# Mutating a minibinder against TrmO

The target is the tRNA (N6-threonylcarbamoyladenosine(37)-N6)-methyltransferase TrmO from Thermodesulfobacteriota.

Target sequence: MHIHPVGTVSSPIKDLSLKAGESGLERQENDGEIRENHQRIKETVCDLVIAKEWQELLDGIEEFSHALVLYWPHLLDTDRRRIKKVHPMGRKDLPLTGIFATRSPARPNPILVSVVKIVEREKNILRVVGLEAVDGSPVLDIKPHVKSYDTLENPKLAPWMEQIQRELEGEDVK

Starting binder sequence: SRRLRGYEIILKVAYDGQVFALVRDAEGKSDAQALGITADELEDMSEEELERVLDRALDEIEEDRRR

Predicted complex (target, then binder):
Amino acid sequence: MHIHPVGTVSSPIKDLSLKAGESGLERQENDGEIRENHQRIKETVCDLVIAKEWQELLDGIEEFSHALVLYWPHLLDTDRRRIKKVHPMGRKDLPLTGIFATRSPARPNPILVSVVKIVEREKNILRVVGLEAVDGSPVLDIKPHVKSYDTLENPKLAPWMEQIQRELEGEDVK
Amino acid sequence: SRRLRGYEIILKVAYDGQVFALVRDAEGKSDAQALGITADELEDMSEEELERVLDRALDEIEEDRRR
């Protein structure tokens, strides 16, 4: 099986790490910075630059407010694809969890997915909000977001995920 | 960013090392055009060579718009 990228992300986000370890000050215990980063991503505007040969496949996408974007973390070290379990978000207070039960990009096939808001389309350029992809990332696929396919009300989550969601909502609710 | 023939141009590097241009005309219309060069080739180009590559890309954009 072989997948051909259909486009490229143009984004103000230049790297994955925000260089937490390189700055020496960006530790996992820096809650304010983690919250600011999540908020910044939710507001980030970027362009999906679709290859000209696939341009017409965007026809009709602008009738939707949201889309699923599938992309690949091209800057991720391929050795990290062998990781089997992690503490989610690098938090030692969370249980060691198998990669498939996480959203970690360090997985066997790092097909990443985000729900984004569609802002506008201009020819082969689709402008979106809320994509956390690094500048230059390959776009693998785009699908319209449809509630009946993509949304479940009140899903059961693992307790560690509910804890993370409560932490994020507490800051957002204020 | 840079300007050429009234267009504003930003050069971007794709995942495979290929370079493309994001282009905006004076009326605000956007286009994106592959330049057919790699980031390594771009690093070694003179400004004159790059301008010729961009001139050809703009010619292609203008030709495509006539369809």

Nothing here is measured in a lab: every structure and outcome is a computed prediction.

## 1. Lys12 to Arg

Mutating the binder's Lys12 to Arg lowers predicted affinity relative to the parent, the best design so far, which here is the starting one. From strand 2, Lys12 hydrogen-bonds to and packs on target Ser10 and forms a salt bridge with target Asp135, close to the like charge of target Lys14. The mutant cannot be placed reliably on the target. Arginine keeps the charge, so its longer reach and broader tip may be the difficulty.

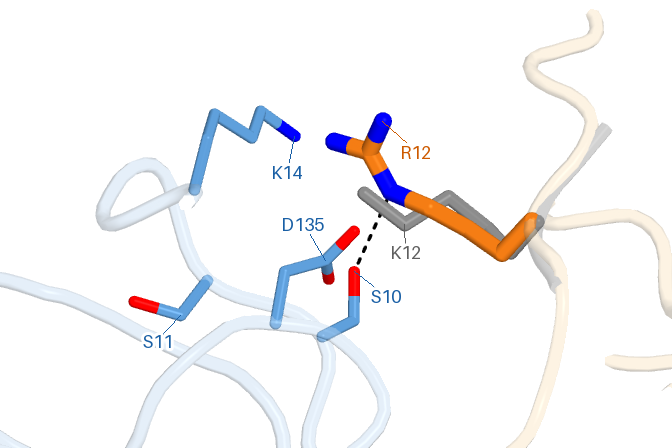
Lys12 to Arg near target Ser10, Lys14 and Asp135, with the old side chain gray, the new one orange and target residues blue. Throughout, dashed lines are the polar contacts of just the one model drawn; a bond that most other predictions lack is treated as absent in the text.

## 2. Phe20 to Trp and Asp64 to Glu

With Phe20 changed to Trp and Asp64 to Glu, predicted affinity falls. In the parent, Phe20 on strand 3 rests against target Thr8 and Val49, while Asp64 on helix 2 pairs with target Lys123. Both replacements are larger and could upset those fits, but the mutant's binding mode is uncertain and neither can be singled out.

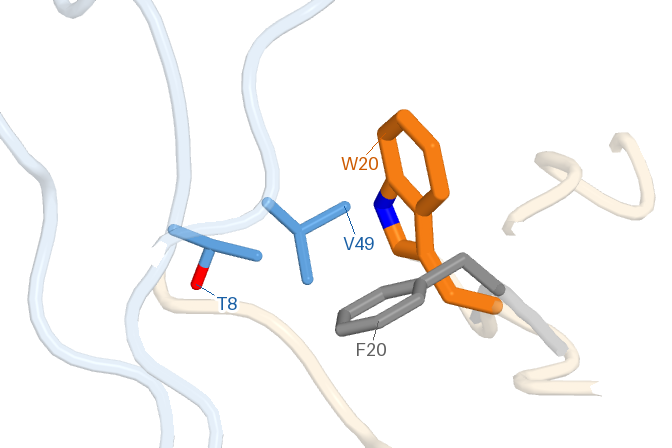
Phe20 to Trp beside target Thr8 and Val49.

## 3. Lys12 to Arg and Arg24 to Ala

Combining Lys12 to Arg with Arg24 to Ala gives a drop in predicted affinity. The binder's Arg24, on strand 3, lies near target Arg127, so alanine should remove some repulsion. Any such relief fails to make up for Arg12, already unfavorable alone, and again no dependable complex emerges.

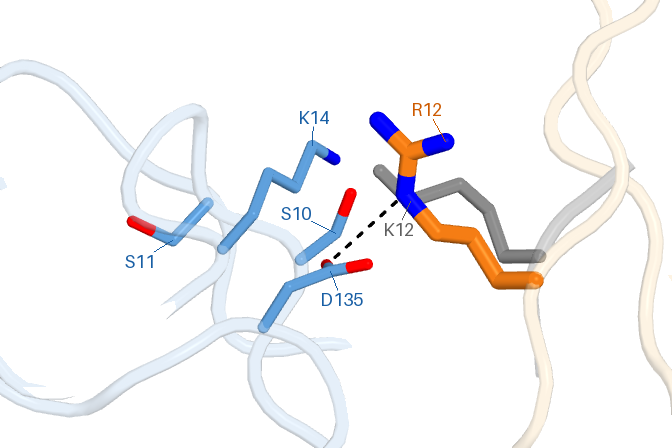
Lys12 to Arg with target Ser10, Ser11, Lys14 and Asp135.

## 4. Gly28 to Arg and Ser30 to Ala

Gly28 to Arg together with Ser30 to Ala sends predicted affinity sharply down. Both sit on strand 4, where Gly28 grazes target Glu122 and Ser30 makes a backbone hydrogen bond to it. The mutant has no trustworthy placement. Alanine could in principle keep a backbone bond, and replacing glycine may strain the chain, but the two effects are not separated.

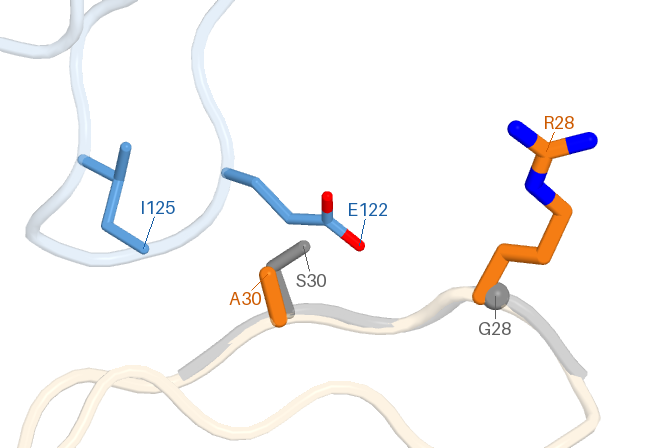
Gly28 to Arg and Ser30 to Ala near target Glu122 and Ile125, with the mutant laid onto the parent's pose.

## 5. Ala14 to Thr

Predicted affinity falls when Ala14 becomes Thr. This strand 2 alanine packs its methyl group against target Thr8. The mutant's position on the target is unresolved, but a plausible reading is that a branched, polar side chain fits poorly in so close a contact.

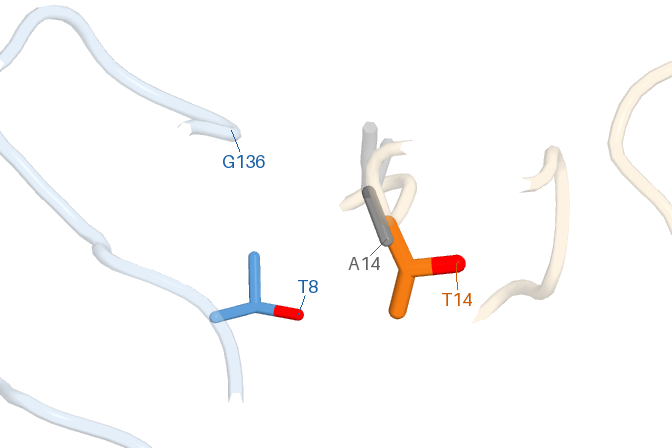
Ala14 to Thr next to target Thr8 and Gly136.

## 6. Ala32 to Ile

Replacing Ala32 with Ile causes a large fall in predicted affinity. Ala32, on strand 4, lies against target Ile125. A bigger hydrophobic group might seem a natural partner, yet the model finds no convincing complex. There is probably too little room for isoleucine between the two surfaces.

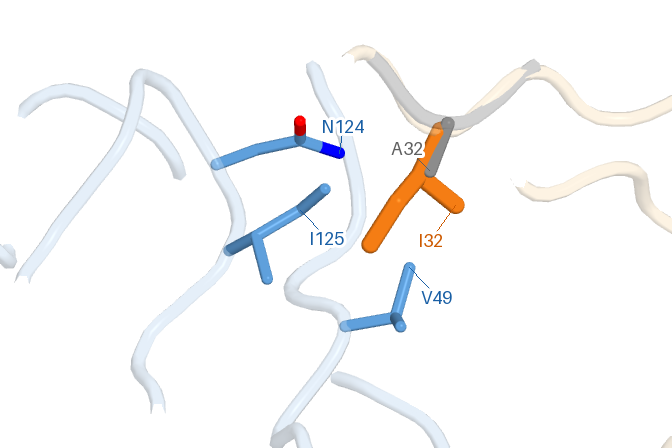
Ala32 to Ile among target Val49, Asn124 and Ile125, with the mutant overlaid on the parent's pose.

## 7. Lys29 to Gln

Lys29 to Gln leaves predicted affinity about level. Either residue at this strand 4 position only brushes target Glu122, and a hydrogen bond gained between the binder's Ser30 and that glutamate brings no evident benefit. The lysine's charge seems to contribute little, and the starting design remains the parent.

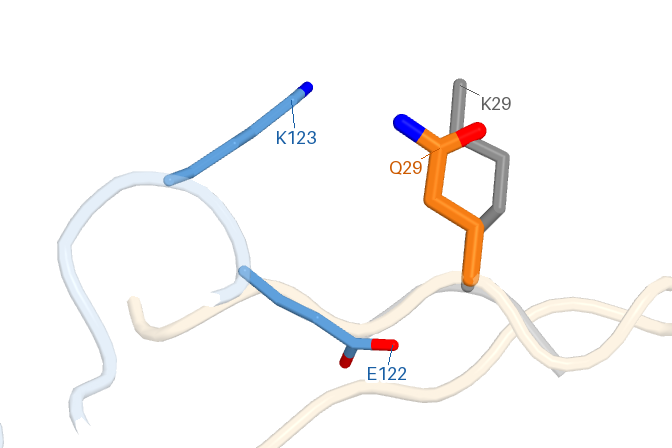
Lys29 to Gln near target Glu122 and Lys123.

## 8. Leu4 to His and Ser30 to Arg

With Leu4 mutated to His and Ser30 to Arg, predicted affinity rises. Position 4, on strand 1, has no lasting target contact before or after. At position 30, serine's backbone hydrogen bond gives way to salt bridges with target Asp47, Glu120 and Glu122, plus packing on Glu122 and Ile125.

A long, positive side chain suits this acidic patch, even with target Arg127 nearby. Arg30 is thus the likelier source of the gain, though it is not tested alone. Both mutations carry forward.

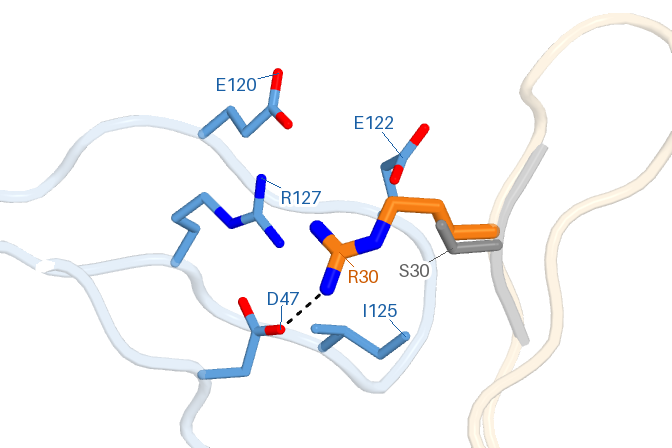
Ser30 to Arg with target Asp47, Glu120, Glu122, Ile125 and Arg127.

## 9. Lys12 to Arg and Arg30 to Lys

Mutating Lys12 to Arg and Arg30 to Lys makes predicted affinity fall steeply. The charges are unchanged, but the parent's contacts with target Ser10, Asp135 and the acidic patch can no longer be modelled with confidence. Lysine may bridge several carboxylates less well than arginine does, although Arg12 is a liability itself and the loss cannot be divided between them.

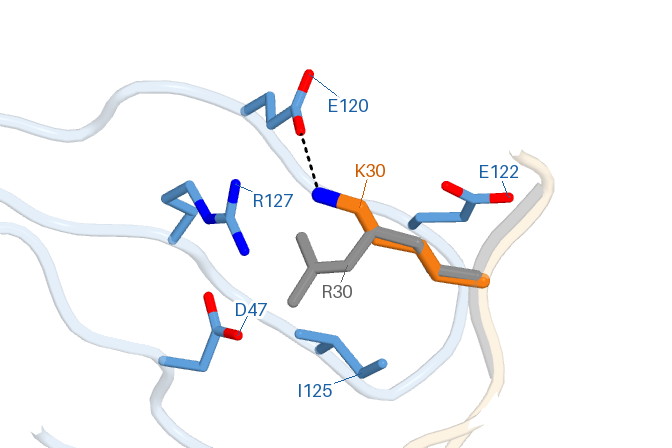
Arg30 to Lys facing target Asp47, Glu120 and Glu122, with Ile125 and Arg127 alongside.

## 10. Leu22 to Ile

Leu22 to Ile raises predicted affinity. On strand 3, leucine only skims target Ser10, Val49 and Ile125, whereas isoleucine packs properly against Val49. Branching nearer the backbone suits a strand and seems to put the same bulk in a more useful place.

Elsewhere, the binder's Arg24 is no longer close to target Arg127, which may help, and its Asp31 loses a salt bridge to target Lys123. This mutant becomes the parent.

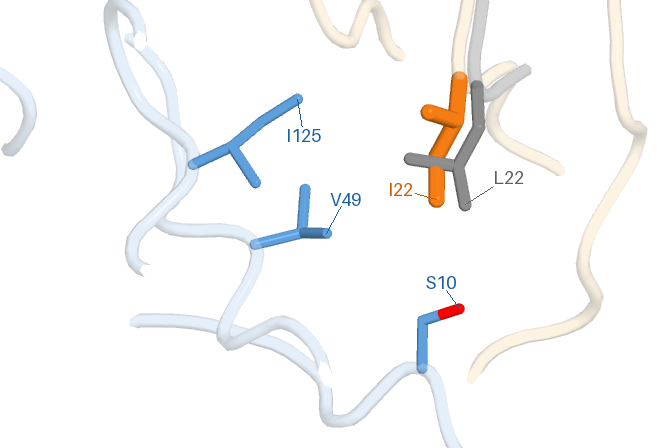
Leu22 to Ile beside target Ser10, Val49 and Ile125.

## 11. Tyr15 to Glu and Arg30 to His

Predicted affinity drops heavily with Tyr15 changed to Glu and Arg30 to His. From a loop, Tyr15 packs on target Pro5, His74, Ser137 and Pro138 and shares a main-chain hydrogen bond with Gly136. Glutamate lacks a ring to cover that surface, while histidine is shorter than arginine and mostly uncharged, a poor match for target Asp47 and Glu122. Either could account for the absence of a credible complex.

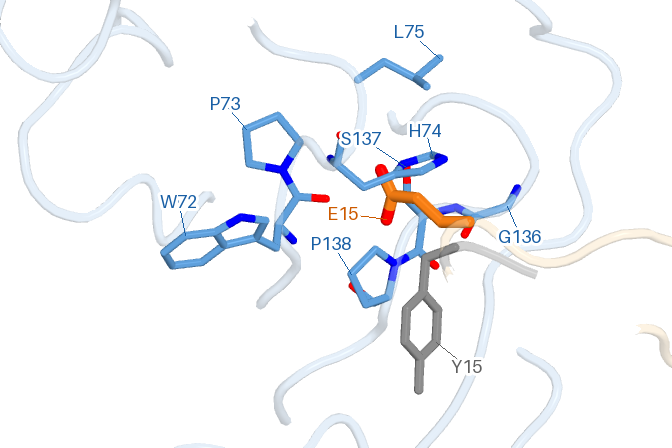
Tyr15 to Glu near target His74, Gly136, Ser137 and Pro138, with the mutant superposed on the parent's pose.

## 12. Asp64 to Tyr

Changing Asp64 to Tyr lowers predicted affinity. In this parent the helix 2 aspartate no longer has a persistent target contact, and tyrosine adds packing against target Lys52. The contacts do not explain the loss, and the mutation is dropped.

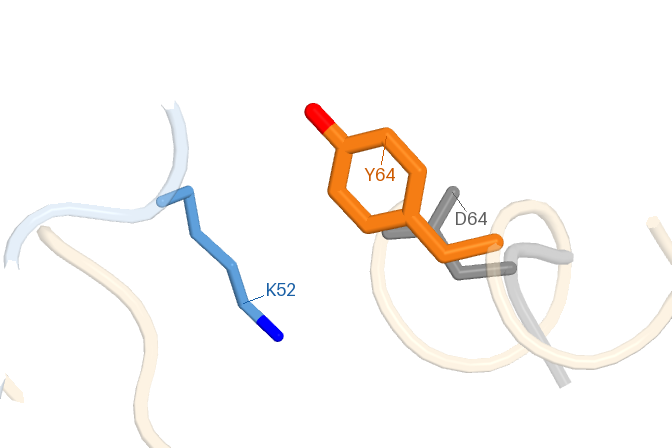
Asp64 to Tyr next to target Lys52.

## 13. Tyr15 to Phe and Arg30 to Pro

Tyr15 to Phe paired with Arg30 to Pro brings a large fall in predicted affinity. Phe15 keeps most of tyrosine's contacts, losing only target Ser137. Pro30 still packs on target Glu122 and Ile125 but cannot form the salt bridges, and proline fits strands poorly, making it the stronger suspect without proving the case.

The effects also spread. The binder's Lys12 stops packing on target Ser10, Ala32 loses a backbone hydrogen bond to target Asn124, and Arg24 is again near target Arg127. Asp31 regains its salt bridge to target Lys123.

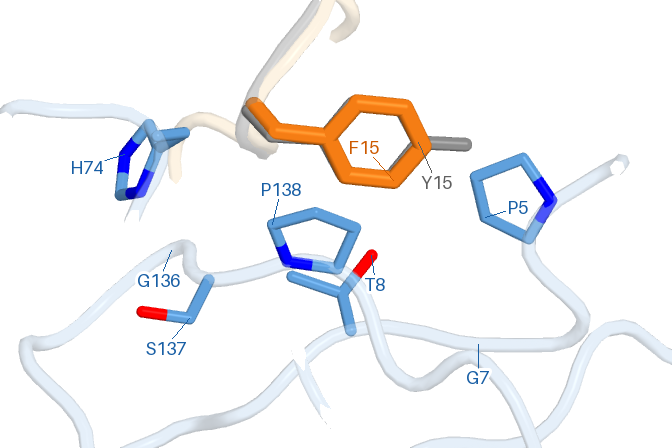
Tyr15 to Phe among target Pro5, His74, Gly136, Ser137 and Pro138.

## 14. Arg30 to Met and Ala32 to Gly

When Arg30 becomes Met and Ala32 becomes Gly, predicted affinity falls. Methionine packs on target Ile125 and Arg127 but gives up the salt bridges to Asp47 and Glu122. Glycine keeps the backbone bond to target Asn124 but has no methyl group to offer Ile125. The binder's Lys12 also loses its packing on target Ser10. Each mutation removes something plausibly useful, so their shares remain unknown.

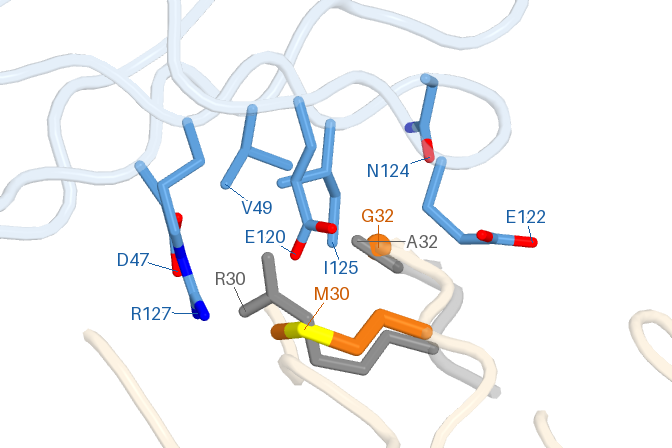
Arg30 to Met and Ala32 to Gly with target Asp47, Glu122, Asn124, Ile125 and Arg127.

## 15. Lys29 to Glu

Lys29 to Glu produces a rise in predicted affinity. Where lysine has only a glancing contact with target Glu122, glutamate forms a salt bridge with target Lys123, and the neighboring Arg30 gains a backbone hydrogen bond to Glu122. Since neutral glutamine made no difference in an earlier parent, the benefit probably comes from adding a negative charge more than from removing a positive one. Glu29 is kept.

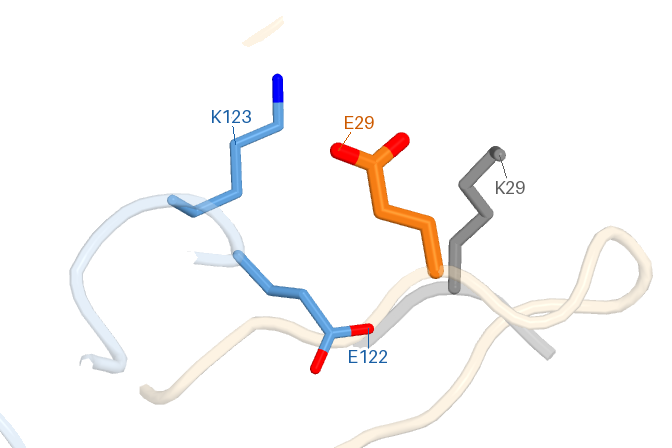
Lys29 to Glu beside target Glu122 and Lys123.

## 16. Lys12 to Arg

In the updated parent, Lys12 to Arg lowers predicted affinity. This time the complex is clear enough to read. Arg12 keeps the hydrogen bond to target Ser10 and stays near target Lys14, but loses the packing on Ser10 and the salt bridge to Asp135. It appears to bear the repulsion without the compensating ion pair, consistent with the loss in every mutant carrying it.

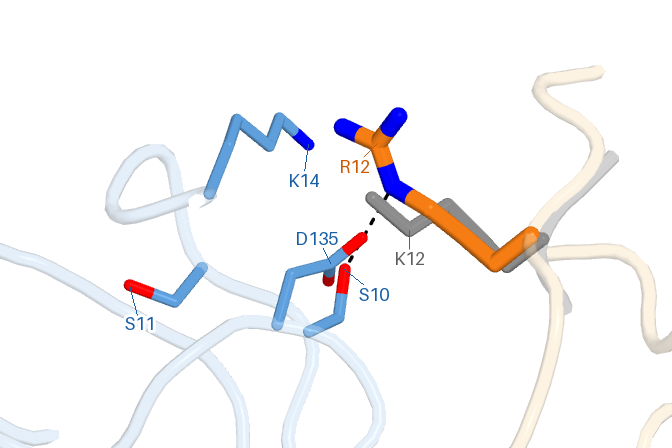
Lys12 to Arg among target Ser10, Ser11, Lys14 and Asp135.

## 17. Ser46 to Asp and Asp64 to Tyr

With Ser46 mutated to Asp and Asp64 to Tyr, predicted affinity rises. Loop position 46 makes no stable target contact in either form. Asp64 only just reaches target Lys52, whereas Tyr64 packs on Gln55 in a target helix.

Tyr64 alone was unfavorable in mutant 12, where it lay against Lys52. The difference could reflect its new placement, an indirect effect of Asp46, or the Glu29 acquired since then. Both mutations are retained.

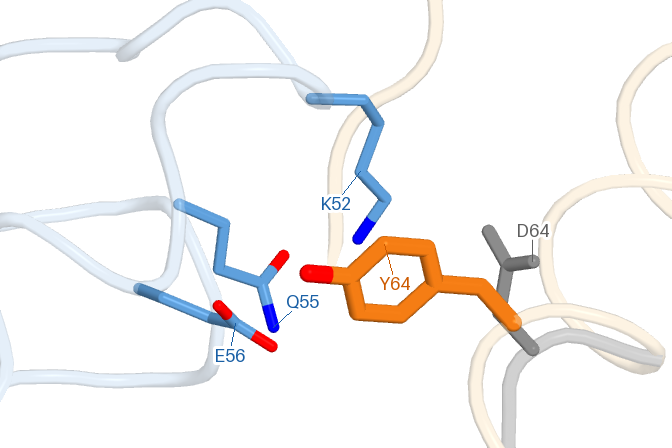
Asp64 to Tyr near target Lys52, Gln55 and Glu56.

## What the predictions favor against TrmO

Mutant 17 is the best design overall, with a confidently modelled interface and predicted affinity far above the start. It carries Leu4 to His, Leu22 to Ile, Lys29 to Glu, Ser30 to Arg, Ser46 to Asp and Asp64 to Tyr.

Final binder sequence: SRRHRGYEIILKVAYDGQVFAIVRDAEGERDAQALGITADELEDMDEEELERVLDRALDEIEEYRRR

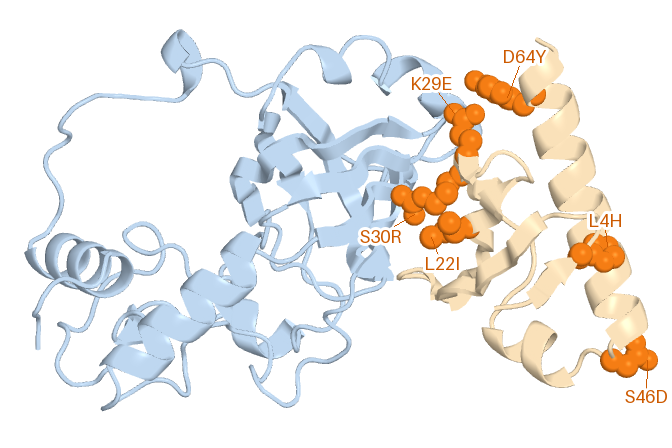
The final complex, with the target pale blue, the binder pale orange and side chains that differ from the start as orange spheres.

The predictions favor matched charges along binder strand 4: arginine at 30 for target Asp47 and Glu122, glutamate at 29 for target Lys123, and the original Asp31 paired with target Lys52. Every mutant replacing Arg30 loses predicted affinity, though each also carries another mutation. On strand 2, lysine at 12 is preferred for reaching target Ser10 and Asp135.

For packing, they favor isoleucine at binder position 22 against target Val49, and alanines at 14 and 32 against target Thr8 and Ile125. The binder's Phe20, over target Thr8 and Val49, and Tyr15, over target Pro5, His74 and Pro138, are worth keeping, although neither is varied alone. Tyrosine at 64 depends on context, and His4 and Asp46 have no demonstrated role.

The changes to avoid are arginine at 12, larger branched side chains at 14 or 32 and, more tentatively, anything at 30 that gives up arginine's reach or charge.